# Tuning a minibinder against a halobacterial DUF7718 protein

Our starting design is a helical minibinder of 93 residues, set against a DUF7718 domain-containing protein from Halobacteria.

Target: MERFDSSDLGDYRGDTYLLVGFVEPDPHEYDEFDPAEDAVNYGWTLVQKAESPLDENVEIARMDTRHGQPHLDKEYLPRGTNEERKIFLEDGYSFERMRDYLLENWQKFADLHIHYNE

Starting design: NSKFVPMNYAQRRILRFIYFLLQGKPEKAKHLEELLRKKGKTNAADLVRELAKKGELSVENLRKVAEAVAKESSPEFARKFLINFEELVRRAQ

Folding the sequences together gives this model.
């Protein structure tokens, strides 16, 4: 999927966070791309931004429509954790609704990421 | 062309905040102190607190912080940590 939008969410507990939107097909091949009308797949990733040469961007939560149904991926969970990493969402969960959910809850996801990975 | 020894996310967190201090962002010192205290590195946390209160977060003093962290850590962590600390100092200049 191709990057369509991004928002700087700012600092929280010493880290900077981004919200990155992505779509299929490639929006750069359109004069005007409307996700509601034109996207066959879409999603958003909540990212903890790399701030030093030692770091890489870290995905902490993702919502997308890949694999035929909307879902939330709990990227904040370490490998081998005994919790379900994927939560399936209702059909028709929109691009804007995914963005709004992550905007409303991004600090909660940041807290979970810190809790599980510190 | 990286000179860093591999460390996982949790191990790198201390170095991340030290790098902010090397870049002249003293407001990040409270996050470093909190992290160190949470990890049981109490002497290093106290040193960060005192240096931040005095406005003395120089490279030389941050090296003392790094050595305090290493002293309160396992030998294997301390070795990797100090190698990566010195590479961060080099890149901050």
């Amino acid at each position: 999927m191709e990057r369509f939008d991004s928002s700087d969410l700012g600092d929280y507990r010493g880290d900077t966070y981004l919200l990155v939107g992505f779509v299929e097909p490639d929006p750069h091949e359109y004069d005007e791309f409307d996700p509601a009308e034109d996207a066959v797949n879409y999603g958003w990733t909540l990212v903890q931004k790399a701030e030093s040469p030692l770091d890489e961007n870290v995905e902490i939560a993702r919502m997308d429509t890949r694999h035929g149904q909307p879902h939330l991926d709990k990227e904040y969970l370490p490998r081998g954790t005994n919790e379900e990493r994927k939560i399936f969402l209702e059909d028709g969960y929109s691009f804007e609704r995914m963005r709004d959910y992550l905007l409303e809850n991004w600090q909660k996801f940041a807290d979970l990421h810190i809790h599980y990975n510190e | 062309n990286s000179k860093f020894v591999p460390m996982n996310y949790a191990q790198r967190r201390i170095l991340r905040f030290i790098y902010f201090l090397l870049q002249g962002k003293p407001e990040k010192a409270k996050h470093l102190e909190e992290l160190l205290r949470k990890k049981g590195k109490t002497n290093a946390a106290d040193l960060v607190r005192e240096l931040a209160k005095k406005g003395e977060l120089s490279v030389e003093n941050l090296r003392k912080v790094a050595e305090a962290v290493a002293k309160e850590s396992s030998p294997e962590f301390a070795r990797k940590f100090l190698i990566n600390f010195e590479e961060l100092v080099r890149r901050a200049q």

The binder's first helix supplies most of the interface. It lies against the target's loop from E51 to D55 and reaches target D15, Q48, H113 and E118. The second helix meets target R13, G14 and E118, while the fifth helix and the opening loop rest on target P53.

Every structure here is computed, and every change in binding is a prediction rather than a measurement. Each trial mutates the parent, the best design so far, and is compared with it.

## Trial 1: F4S, Y9S and L15T

How does binding shift, if at all, with these mutations? It is predicted to shift downward, and the variant cannot be placed reliably. In the parent, F4 and L15 cover target L54, while Y9 hydrogen-bonds to target Q48 and H113. Small polar replacements probably leave too little surface to pack.

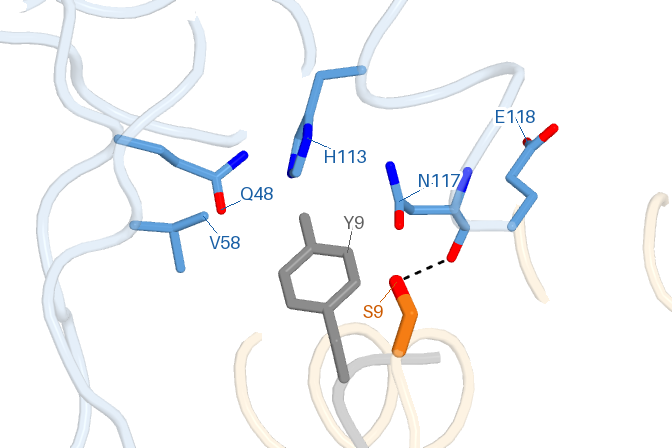
Y9S near target Q48, H113 and N117, with the old side chain gray, the new one orange and target residues blue. Dashes in these pictures mark polar contacts in a single prediction; the text goes by what most predictions agree on, which may be fewer bonds.

## Trial 2: F20N and F81L

Is binding worse or better with this pair? Far better, by prediction. F20 in the first helix pressed against target E51; the smaller N20 only grazes it, and binder R16 and K28 gain salt bridges to E51. Removing the ring may open that acid to charged partners, though position 81, which has no lasting target contact, could also contribute. Both mutations carry forward.

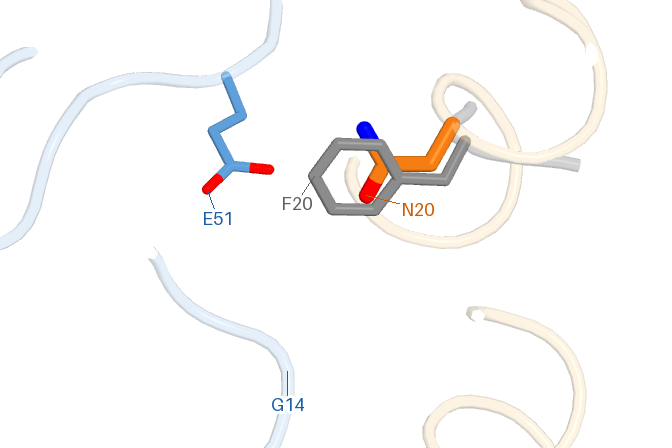
F20N beside target G14 and E51.

## Trial 3: A10E and K28D

In which direction do these mutations move binding? Steeply downward in the prediction, with no dependable pose. K28 in the second helix bonded to the target's G14 backbone and paired with E51. Aspartate would probably repel E51, and E10 adds another acid facing an acidic surface.

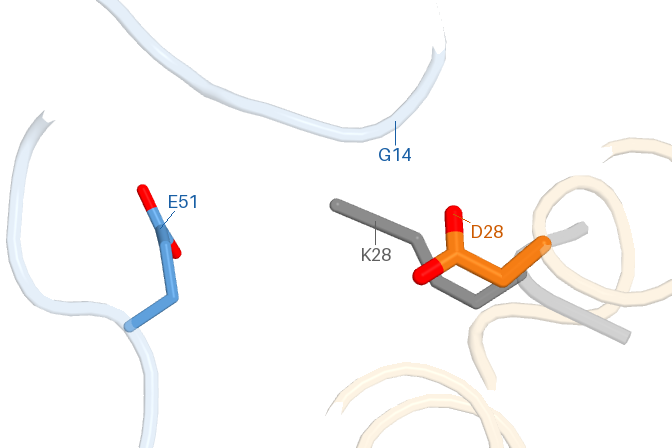
K28D with target G14 and E51.

## Trial 4: Y9H and N20H

What do two histidines do to recognition of the target? Predicted recognition suffers badly, and the binder's placement becomes uncertain. Histidine may be too short to reach Y9's partners, target Q48 and H113, while H20 puts a ring back near target E51.

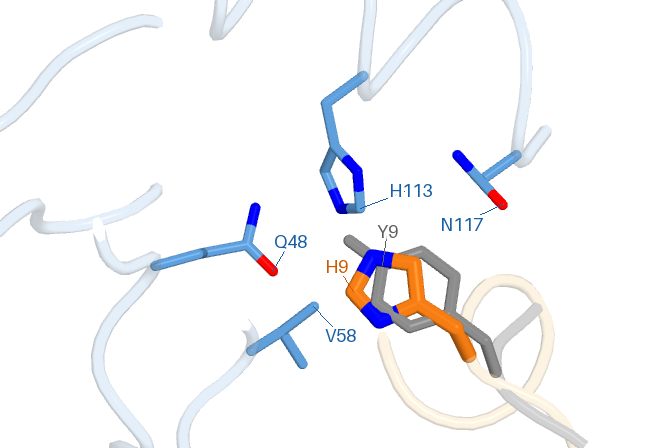
Y9H near target Q48, H113 and N117.

## Trial 5: A10K and L88V

What follows for target engagement? Probably much weaker engagement. K10 rests on target N117, which alanine only brushed, and in the fifth helix V88 touches target L54 instead of P53. Binder R16 loses its bond to the target's G14 backbone, but other contacts form, so the size of the drop is unexplained.

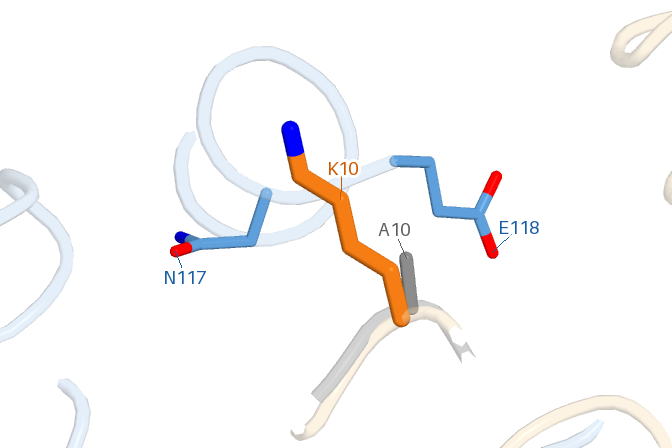
A10K beside target N117 and E118.

## Trial 6: F4L, L15M and K39R

Do these conservative mutations affect binding? They seem to: predicted binding weakens. L4 and M15 still cover target L54, and R39 still bonds to the target's E118 backbone. However, binder R12 loses target D55, and R16 leaves target G14 and E51 for D55. Similar side chains may still unsettle their neighbours.

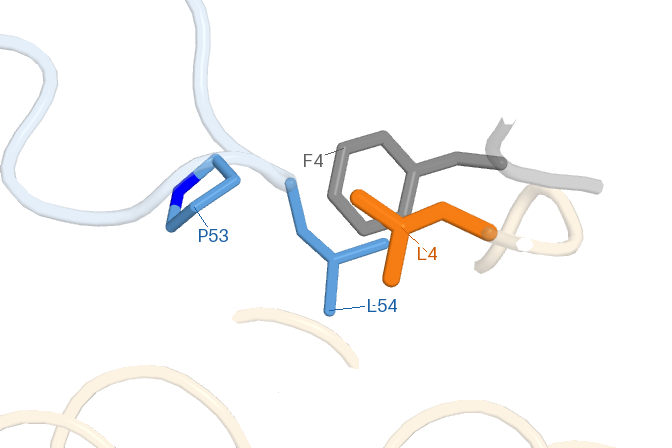
F4L against target P53 and L54.

## Trial 7: F4Y and R12K

Which way does binding shift here? Downward, according to the prediction. Y4 keeps phenylalanine's contacts with target P53 and L54. K12 stays on L54 but lacks arginine's salt bridge to target D55, and binder R16 again trades G14 and E51 for D55. Either mutation could be responsible.

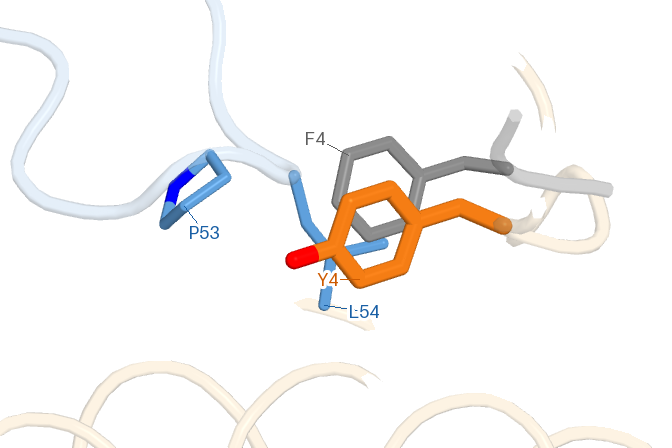
F4Y against target P53 and L54.

## Trial 8: F4L and K39A

Is this combination worse or better for binding? It is predicted to be far worse. L4 keeps its packing, but A39 cannot make lysine's bond to the target's E118 backbone, and binder R13 and L35 also lose E118. The milder drop with F4L in trial 6 suggests that a long basic residue at 39 matters.

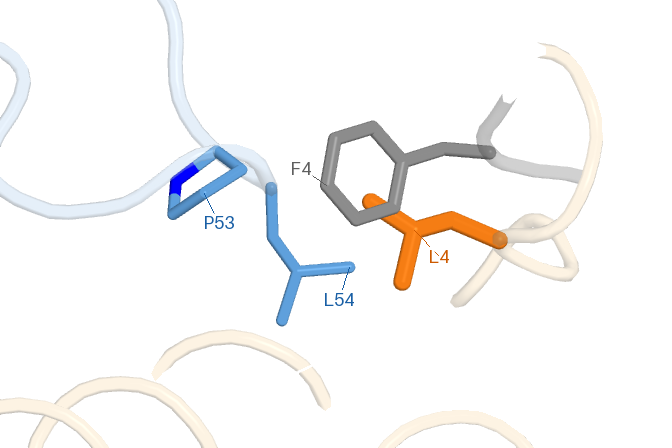
F4L beside target P53 and L54.

## Trial 9: R12K, R13K and F77E

Where do these mutations take binding? Upward: predicted binding improves. K12 gives up the salt bridge to target D55, which binder R16 takes over. K13 keeps arginine's links to target D15 and E118, and binder N20 gains a bond to the target's E51 backbone. Position 77 makes no stable target contact. The credit cannot be divided, and all three carry forward.

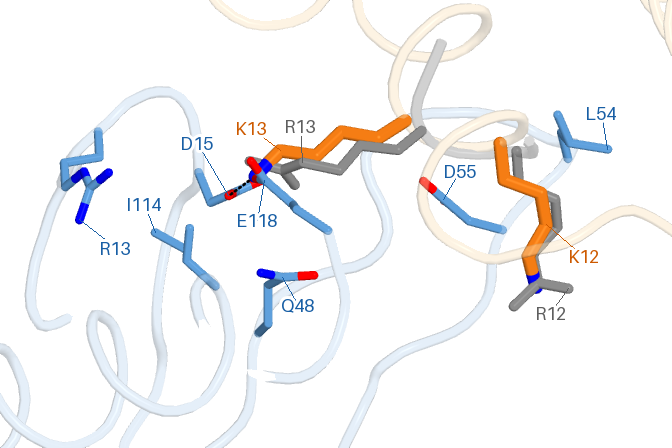
R13K and R12K among target D15, L54, D55 and E118.

## Trial 10: K13P

How does proline affect recognition? Predicted recognition suffers severely, and no trustworthy pose remains. Proline cannot replace lysine's salt bridges to target D15 and E118, and, lacking a backbone NH, it probably distorts the first helix.

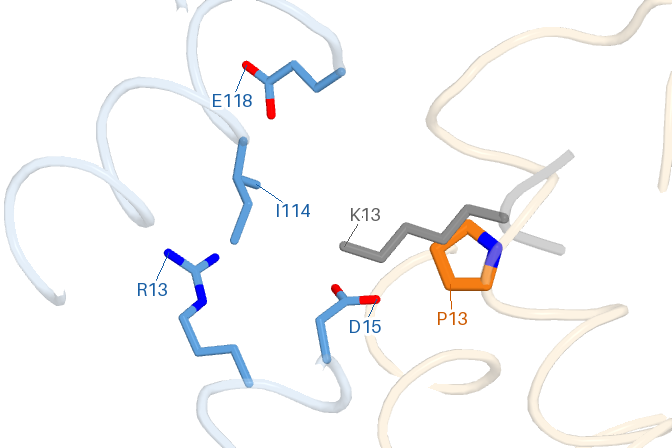
K13P near target D15 and E118.

## Trial 11: K13R, N20Q and H31L

What is the consequence for engagement? It is expected to be much weaker, with the pose in doubt. Arginine served at 13 in earlier parents, so suspicion falls on the other two. The longer Q20 may miss the target's E51 backbone, and leucine may fit target R13 and G14 less well than H31 did.

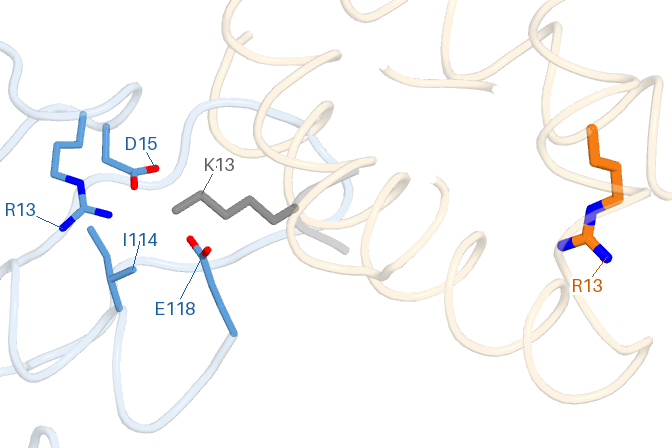
K13R laid onto the parent's pose, near target D15 and E118.

## Trial 12: N1A, Y9D and L35Q

Does this trio alter binding? It appears to: predicted binding weakens greatly, and the binder has no clear position. N1 only skimmed target P53. Likelier causes are the acid replacing Y9's ring near target E118 and the polar Q35 replacing leucine's packing on that same residue.

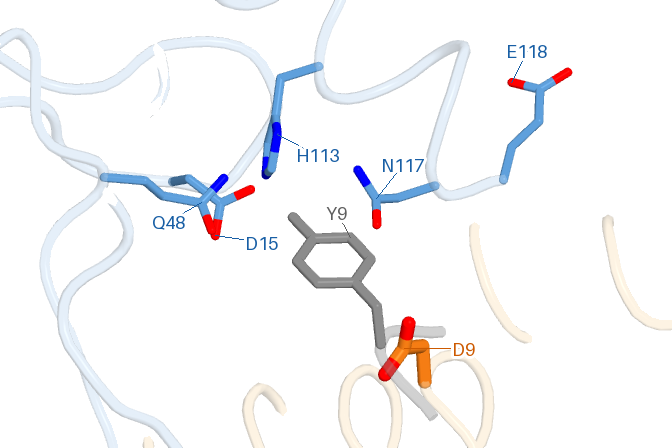
Y9D near target Q48, H113 and E118.

## Trial 13: A10D

Does binding shift with this single mutation? It shifts far downward in the prediction. D10 hardly touches target E118, yet its neighbour Y9 loses its hydrogen bonds to target Q48 and H113. Charge repulsion may contribute, but lysine also appeared in a much poorer variant, so this spot may simply need a small residue.

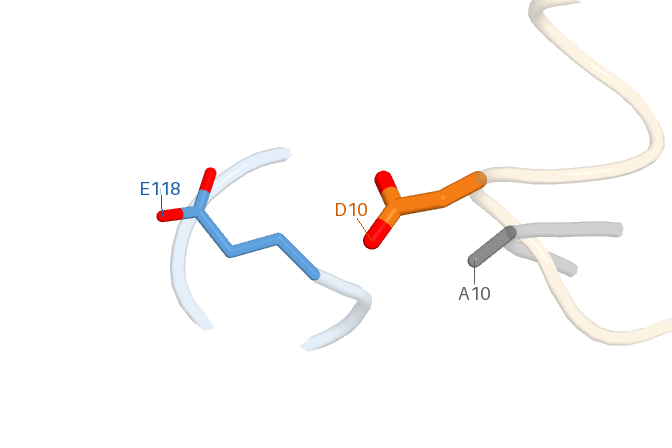
A10D beside target E118.

## Trial 14: N1Y, F17H and K28E

Is binding worse or better now? Far worse, as modelled. Y1 finds no lasting contact, and H17 loses most of phenylalanine's packing on target G14. E28 replaces a salt bridge to target E51 with like charges close together, a plausible source of repulsion. Binder N20 also loses its bond to E51.

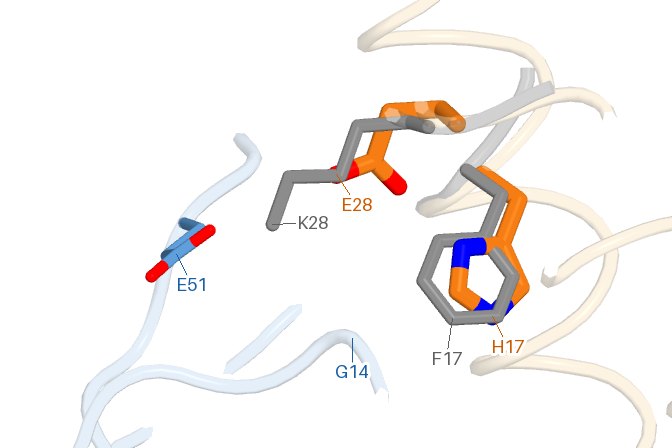
K28E and F17H with target G14 and E51.

## Trial 15: R16V

In which direction does valine move binding? Upward, by prediction. V16 gives up arginine's salt bridges to target D15 and D55 but still packs on target S52 and D55. Binder K12 gains packing on D55 and L88 on target L54, while K13 and K38 lose target E118. The compact side chain may let the helix sit more snugly, though the contacts explain the gain only partly. R16V carries forward.

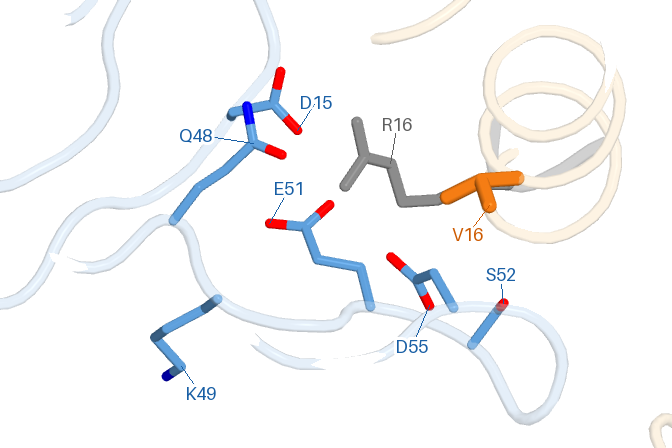
R16V among target D15, E51, S52 and D55.

## Trial 16: K28T

What happens to recognition with threonine here? It is predicted to suffer. T28 loses lysine's links to the target's G14 backbone and E51, and binder K25 pairs with E51 instead, apparently without compensating. With the acidic variants, this suggests that position 28 needs both reach and positive charge.

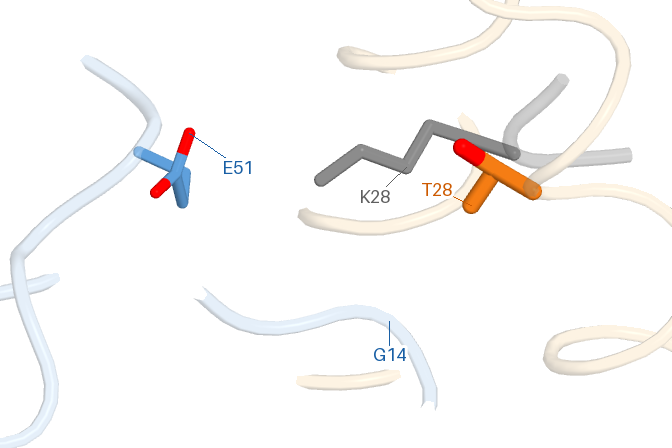
K28T near target G14 and E51.

## Trial 17: Y9T, A10V and L35F

What should we expect for engagement? Probably far weaker engagement, and the pose cannot be trusted. Threonine likely falls short of Y9's partners, target Q48 and H113. V10 and F35 may crowd target E118, against which alanine and leucine both packed.

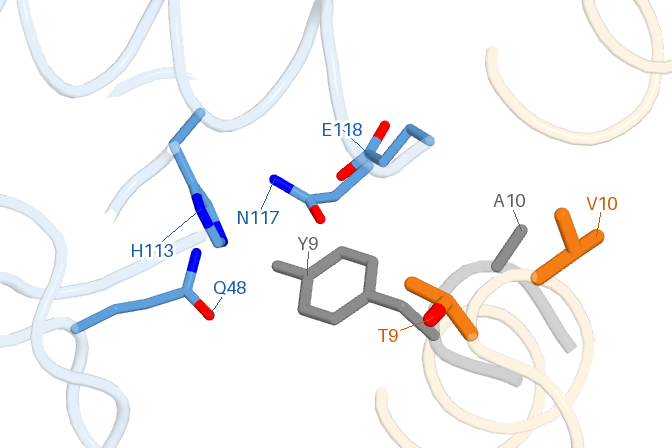
Y9T and A10V laid onto the parent's pose, near target Q48, H113 and E118.

## Trial 18: Y9F and N84H

Do these mutations affect binding? They seem to: predicted binding weakens sharply. Lacking tyrosine's hydroxyl, F9 loses the bonds to target Q48 and H113 and rests only on target N117. Position 84 just grazes target L54 before and after, so the missing hydroxyl is the likelier cause.

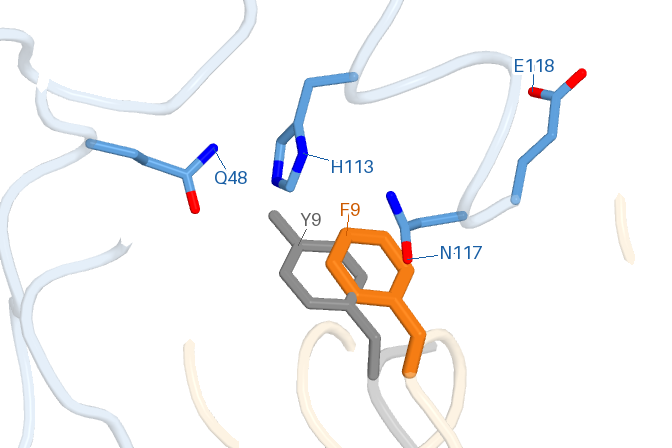
Y9F near target Q48, H113 and N117.

## What this target wants

The best design comes from trial 15 and carries R12K, R13K, R16V, F20N, F77E and F81L. It is predicted to bind far better than the starting design, and its interface is modelled with confidence.

Final design: NSKFVPMNYAQKKILVFIYNLLQGKPEKAKHLEELLRKKGKTNAADLVRELAKKGELSVENLRKVAEAVAKESSPEEARKLLINFEELVRRAQ

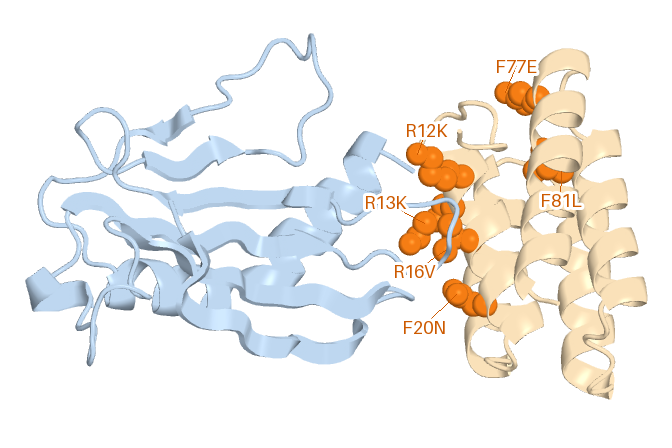
The whole final complex, with the target pale blue, the binder pale orange and side chains that differ from the start as orange spheres.

The predictions favor tyrosine at binder position 9, bonding to target Q48 and H113, with a small alanine beside it at 10. They favor basic side chains at 13, 28 and 39, meeting target D15, E51 and the E118 backbone respectively. Yet not every salt bridge is worth keeping: compact valine is preferred to arginine at 16, and the better designs have a small polar asparagine at 20.

The favored design also packs binder F4, L15, Y19 and L88 around the target's S52 to L54 stretch, F17 and H31 on target G14, and L35 on target E118. These were changed only in groups, or not at all, so their individual importance is less certain.

The predictions argue against acids at 10 or 28, proline at 13, shortening 28 or 39, and replacing Y9, even with phenylalanine.